# Minibinder variants against a CarD family transcriptional regulator

The target is a CarD family transcriptional regulator from Eubacteriales.

Target sequence: MFHIGDQIVHPLHGAGVIEDIVERTIDGTPAQYYALRPAFGDTQLFIPVDSCEKLGIRPVCSRAQAEAFLHKLDDVARSEDKGWNQRYRENMLHIRSGDLLEVAQVVKNLAERDRERGLSTGEKKMLASAKQILASELAFSLGISPEEAGNLIRQRLCI

Starting binder sequence: SDDEELLRVLNEFERILKSAIKAKGIKSEEDPDDIALRDILLLKFWDAFVAYYDKGSVVINPNQ

Computed backbone of the complex, before any changes:
Amino acid sequence: MFHIGDQIVHPLHGAGVIEDIVERTIDGTPAQYYALRPAFGDTQLFIPVDSCEKLGIRPVCSRAQAEAFLHKLDDVARSEDKGWNQRYRENMLHIRSGDLLEVAQVVKNLAERDRERGLSTGEKKMLASAKQILASELAFSLGISPEEAGNLIRQRLCI
Amino acid sequence: SDDEELLRVLNEFERILKSAIKAKGIKSEEDPDDIALRDILLLKFWDAFVAYYDKGSVVINPNQ
């Protein structure tokens, strides 16, 4: 499905590059794995080739799709107030979806909540993860640094 | 499908979270004691959520 050098998105770890395809035996069952290097941090992931569809792994979007996404960010407004349990659950589902606008909704909601009343440690981690996921994909799609991508996101979301 | 299994896992986590909220007496988002208890629960749920997605994968962090 994917090849070495392909730029792909993991819903929770963000965008990265497939560096290798290796065979490993885990629990007595041999399988092929993609060796993925995410754009942020030093983490490396070995993802079973057969699990990619289940995990929601996909190619990074095109430059045109990234530019269209940036324009749509102007229209993202924070969600209606809900209980903290429901907000957290919905944000987890948004992040898992891998949809750029759904993940941007998480960033908008949490950044504005942080400004108004502060975030818990768990909420701060979720915000950081959502920002990293967005910035990593935009960096690849637009050919810019992760820092520049993060700046564009903050500017367009007014956060 | 995979989305259906994910929703089942999240529903189970929600049941566990609601039970833990009740057992720990969490009442308000703004009470400092409730915030600290809630933070512990949310961190556990985030870690479990990530571990669910990392099941079958190997994650290597250089500082371990």

All structures here are computed, and every effect on binding is a prediction drawn from them rather than a measurement.

## Trial 1: L6→R, F45→Y, F49→N and I60→V

Together, the binder mutations L6→R, F45→Y, F49→N and I60→V make predicted binding weaker than in the starting design. Originally, L6 in helix 1 rests against target L93 and R96. In helix 2, F45 grazes target Y88 and M92, while F49 lies against target L12 and M92. In the binder's strand, I60 pairs its backbone with target Q44 and contacts target F46.

The variant cannot be placed reliably on the target. Losing hydrophobic side chains at positions 6 and 49 is a plausible cause, but no mutation is isolated. The starting design remains the running best.

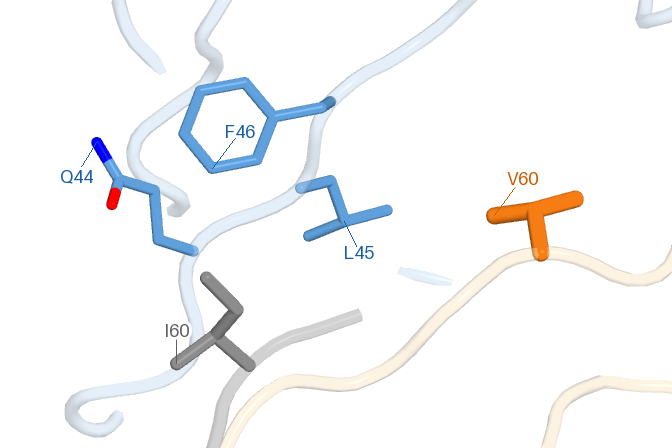
I60→V overlaid on the earlier pose near target Q44, L45 and F46, with the old side chain gray, the new one orange and target residues blue. Here and below, any dashes link polar atoms that lie close in one sampled model; the text follows the consensus of the predictions, so the two can differ.

## Trial 2: R38→Y

With R38→Y in helix 2, predicted binding is essentially unchanged. Both side chains lie against target W84. Tyrosine removes a positive charge close to target R87, but binder L43 loses contact with target G122. Relieving the repulsion appears to bring little net benefit, and R38 stays.

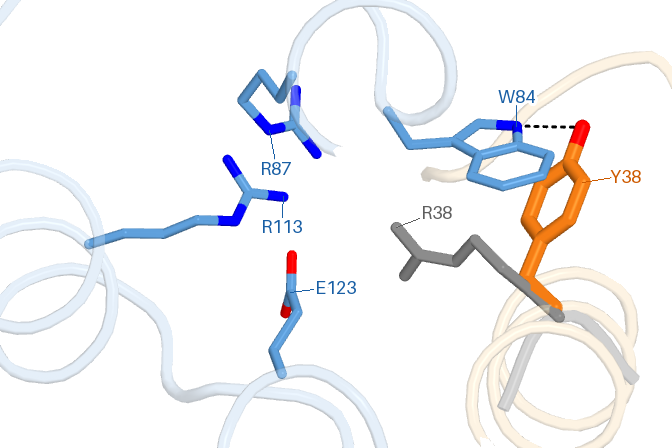
R38→Y with target W84, R87, R113 and E123.

## Trial 3: E29→M, Y53→D, D54→K and V59→Y

The combination of E29→M, Y53→D, D54→K and V59→Y gives weaker predicted binding. In the running best, loop residue E29 touches target W84 and hydrogen-bonds to its backbone. In helix 2, Y53 contacts target L12 and hydrogen-bonds to target R96, and D54 hydrogen-bonds to target H13. Strand residue V59 meets target L45.

No dependable bound arrangement emerges for the variant. Altered charges or extra bulk in the strand could be responsible, but their effects cannot be separated, and none of the mutations is kept.

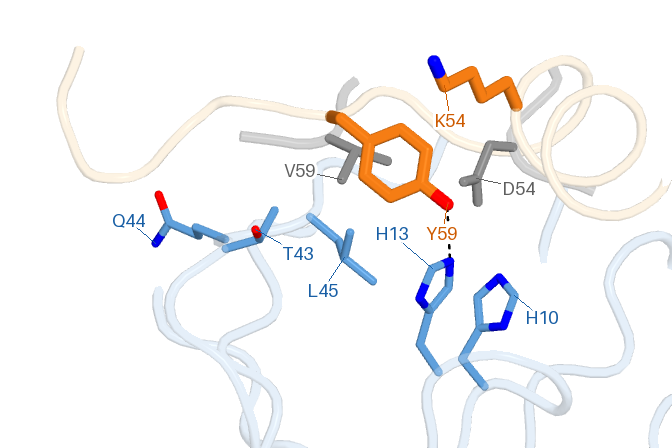
V59→Y and D54→K with target H10, H13, T43, Q44 and L45.

## Trial 4: F45→E

F45→E in helix 2 makes predicted binding stronger. Phenylalanine only brushes target Y88 and M92, whereas glutamate settles against both. Its flexible side chain may fit this helical surface better than a rigid ring, and its charge may suit the neighboring target R89. The gain comes although binder L7 leaves target L93, and binder D39 and L43 lose their contacts with target G122. This variant becomes the running best.

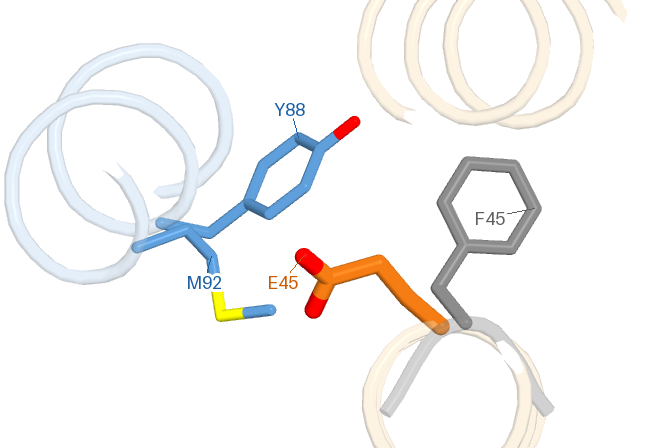
F45→E beside target Y88 and M92.

## Trial 5: Y53→M

After Y53→M in helix 2, predicted binding is much stronger. In the running best, tyrosine lies against target H10, P11 and L12. Methionine keeps target P11 and L12 and reaches target R96 in place of H10, which suggests that a pliable, nonpolar chain fits well between the target's loop and helix. Elsewhere, binder N61 gains a hydrogen bond to target T43, and binder E30 loses a salt bridge with target R117. M53 is carried forward.

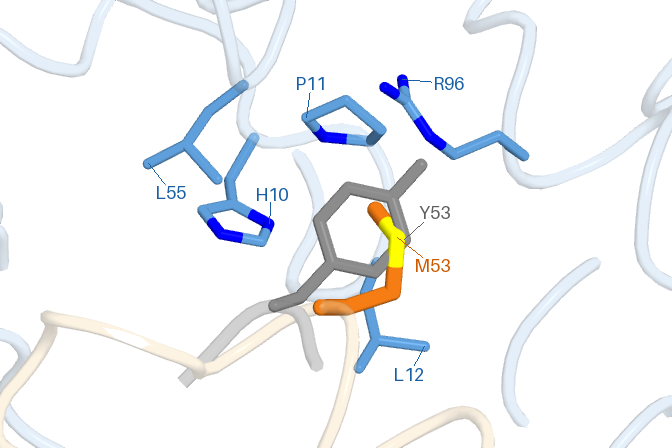
Y53→M among target H10, P11, L12, L55 and R96.

## Trial 6: V58→I

The strand mutation V58→I leaves predicted binding about the same. Either residue rests on target F46 and pairs with its backbone, so the added carbon finds no new partner. Contacts shift along the helices without net effect: binder L7 regains target L93, for example, while binder L41 leaves target W84. The running best retains valine.

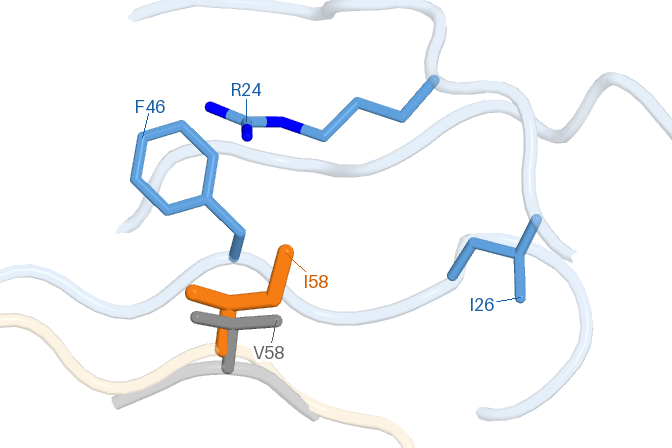
V58→I with target R24, I26 and F46.

## Trial 7: Y52→N

When Y52→N is made in helix 2, predicted binding is much weaker. Tyrosine only skims target R96, and asparagine holds no persistent contact with the target. Binder F49 also loses its contact with target R96. The ring may help support nearby packing in this sequence, although such small contact changes do not explain so large a loss. Y52 stays.

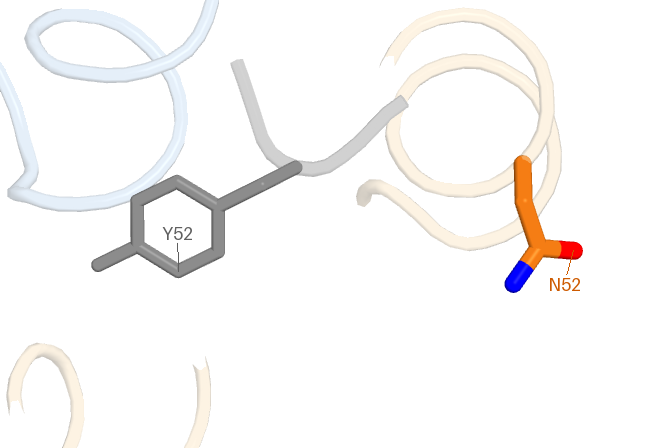
Y52→N with the old binder overlaid on the new pose and no target residue near enough to draw.

## Trial 8: I60→L

I60→L in the strand makes no appreciable difference to predicted binding. Leucine preserves both the backbone hydrogen bond with target Q44 and the packing against target F46. The site seems indifferent to where these equally sized hydrophobic chains branch. The running best keeps I60.

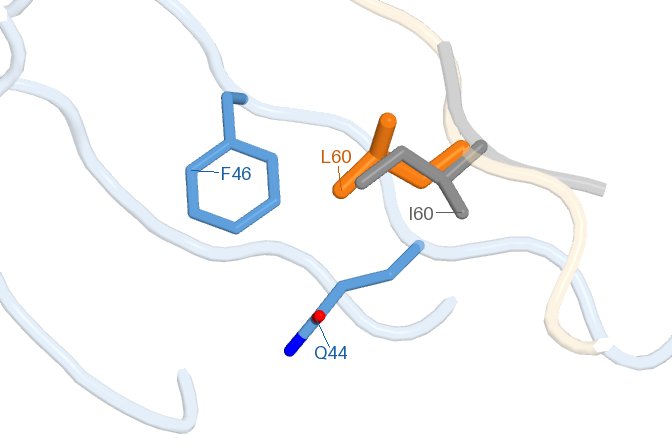
I60→L beside target Q44 and F46.

## Trial 9: L17→F

With L17→F in helix 1, predicted binding is stronger. Both residues contact target W84, but an aromatic ring plausibly offers the tryptophan a broader surface. Binder D39 also gains a hydrogen bond to target T121 while giving up its packing against target S120, so part of the benefit may be indirect. F17 joins the running best.

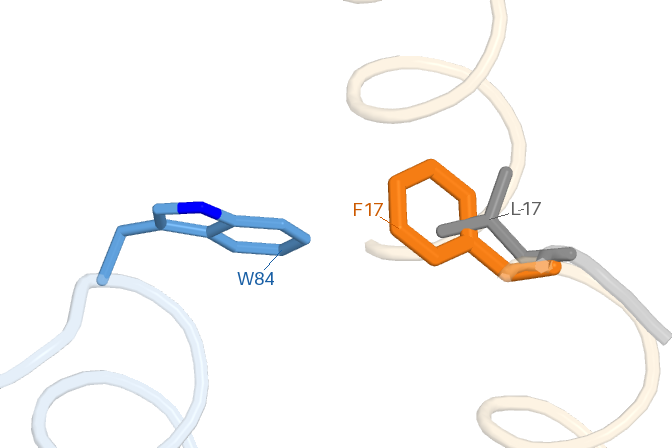
L17→F beside target W84.

## Trial 10: Y52→N

Applied to the running best that now carries F17, Y52→N makes predicted binding much weaker. The original tyrosine touches target R96 only lightly, yet without it the binder has no reliable placement. That light contact does not account for the result, and F17 evidently does not compensate. The mutation is set aside.

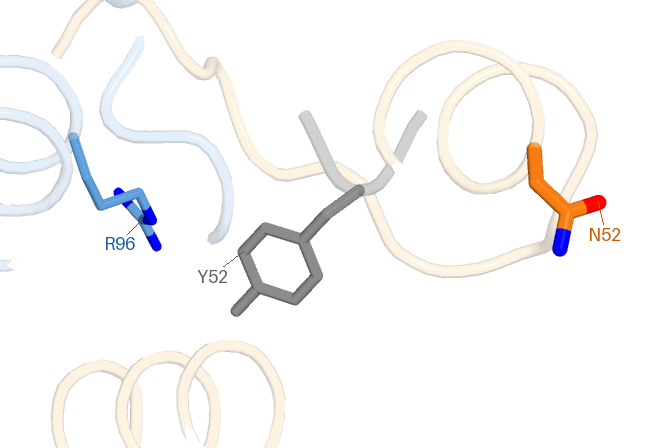
Y52→N overlaid on the earlier pose near target R96.

## Trial 11: K18→W

K18→W in helix 1 yields weaker predicted binding. Neither residue makes lasting contact with the target, so the effect is probably indirect. The adjacent binder F17 loses target W84, and binder D39 loses its hydrogen bonding to target T121. New contacts from binder D2 to target R96, and from binder D3 and L7 to target L93, suggest that the bulky tryptophan shifts how the binder sits. K18 is retained.

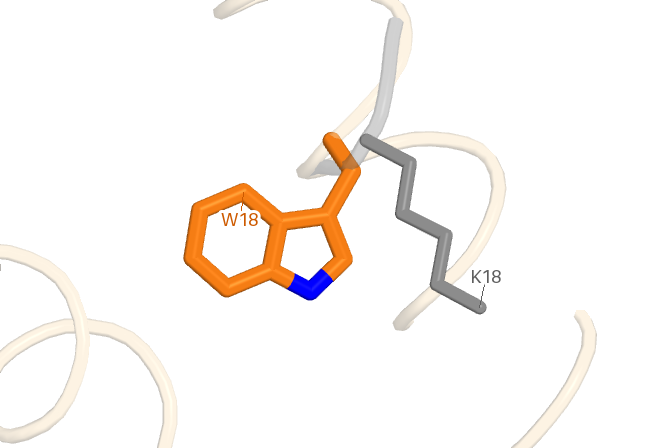
K18→W with the old binder overlaid on the new pose and no target residue near enough to draw.

## Trial 12: I60→P

With I60→P in the strand, predicted binding becomes much weaker. Isoleucine pairs with the backbone of target Q44 and leans on target F46, whereas the variant's position on the target is uncertain. Proline lacks an amide hydrogen and restricts the backbone, so it probably disrupts the strand pairing that leucine preserves. The running best is unchanged.

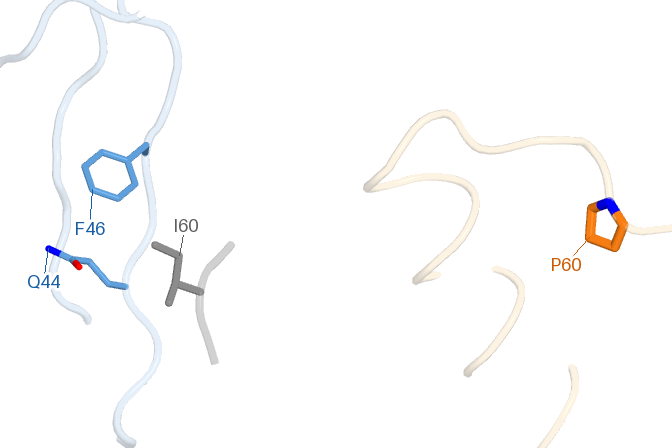
I60→P overlaid on the earlier pose near target Q44 and F46.

## Trial 13: S57→N

S57→N, in the loop before the strand, leads to much weaker predicted binding. Serine lightly touches target F46, I47, P48 and L55, and asparagine similarly grazes target Y33, F46 and P48. The larger change lies downstream: binder V59 replaces V58 as the backbone partner of target F46, and binder I60 loses its bond to target Q44. The larger loop residue appears to push the strand out of register. S57 stays.

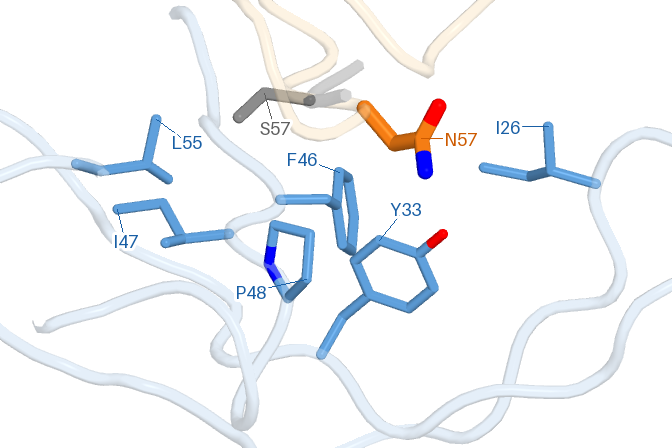
S57→N among target I26, Y33, F46, I47, P48 and L55.

## Trial 14: D2→E

After D2→E in helix 1, predicted binding is about level with the running best. Glutamate still touches target K54 but lacks the salt bridge that aspartate forms with it. This ion pair near the binder's terminus may therefore contribute little. D2 is kept.

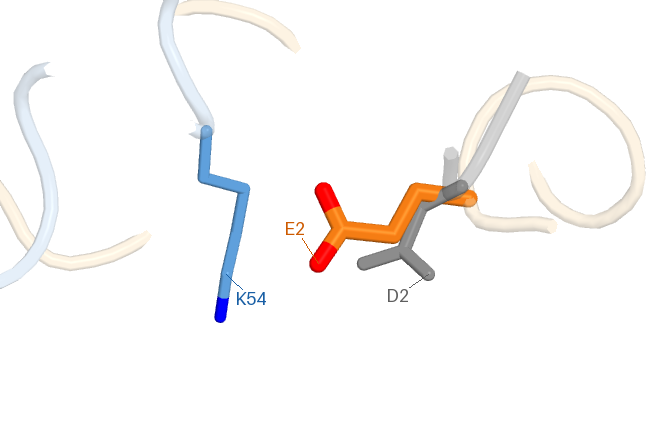
D2→E beside target K54.

## Trial 15: L10→P

L10→P in helix 1 makes predicted binding much weaker. Leucine lies against target R89 and M92, with a backbone hydrogen bond to that arginine, while proline keeps only a glancing contact with R89. Binder N61 also loses its bond to target T43, although binder D39 gains packing against target S120 and T121. Proline likely distorts the helix as well as removing hydrophobic surface. L10 remains.

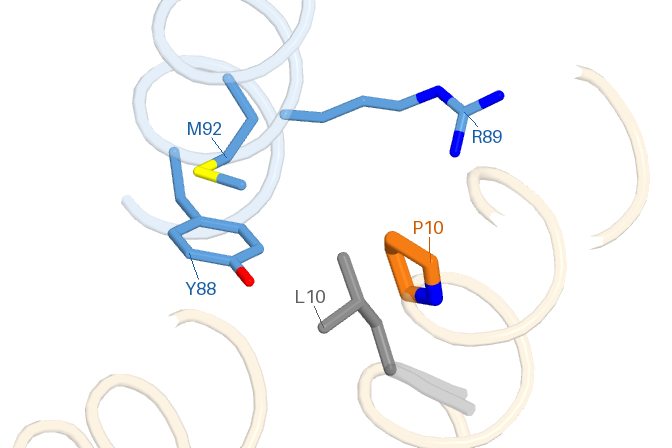
L10→P with target Y88, R89 and M92.

## Trial 16: D3→L, D34→F, Y52→N and V58→I

With D3→L, D34→F, Y52→N and V58→I combined, predicted binding is stronger. In helix 1, L3 packs against target R96, replacing aspartate's salt bridge. In helix 2, F34 reaches target W84 from a position that had no stable contact, and N52 hydrogen-bonds to target R96, which tyrosine only grazed. In the strand, I58 keeps its contacts with target F46 and adds target I26. Binder E45 gains a hydrogen bond to target N85, while binder L10 and F49 lose target M92 and R96, respectively.

No single mutation can take the credit. Alone, V58→I is neutral and Y52→N strongly unfavorable, so the accompanying changes may create a setting that accommodates asparagine. All four are carried forward.

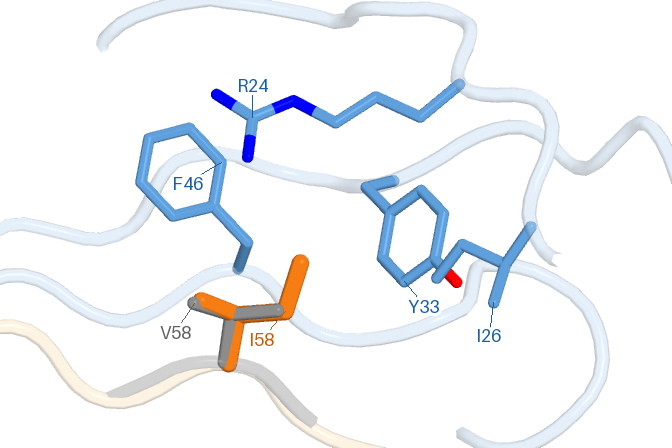
V58→I with target R24, I26, Y33 and F46.

## The resulting design

The best design overall carries D3→L, L17→F, D34→F, F45→E, Y52→N, Y53→M and V58→I. Its predicted binding is much stronger than that of the starting design, and its interface is modeled with confidence.

Final binder sequence: SDLEELLRVLNEFERIFKSAIKAKGIKSEEDPDFIALRDILLLKEWDAFVANMDKGSIVINPNQ

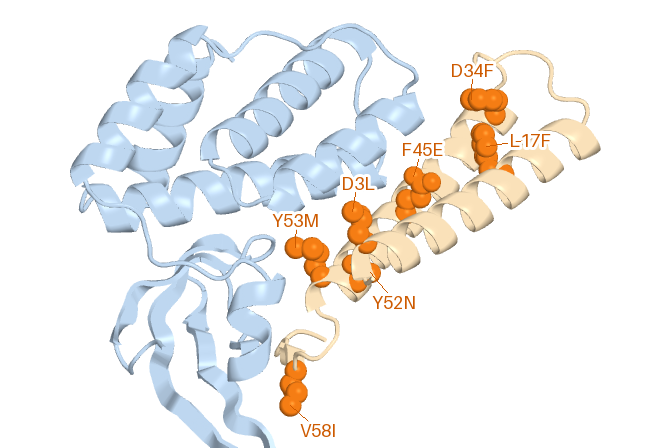
The final complex, with the target pale blue, the binder pale orange and side chains that differ from the start as orange spheres.

## What the predictions favor

The predictions favor hydrophobic packing around target W84, with phenylalanine at binder position 17 and, less certainly, at 34. Binder position 53 does much better with flexible methionine than with tyrosine beside target P11, L12 and R96. Position 45 prefers glutamate to phenylalanine; in the final model, it joins binder E14 in hydrogen bonding to target N85 and forming salt bridges with target R89. Binder L42, L43, W46 and F49 supply further nonpolar packing, and D39 and D54 hydrogen-bond to target T121 and H13, respectively, although none of these is tested alone.

The models also favor a binder strand paired with target Q44 and F46, with aliphatic residues at binder positions 58 and 60 and serine at 57. They argue against proline at binder positions 10 and 60, asparagine at 57 and tryptophan at 18. At position 52, they favor keeping tyrosine over introducing asparagine alone, which fares well only in the company of L3, F34 and I58.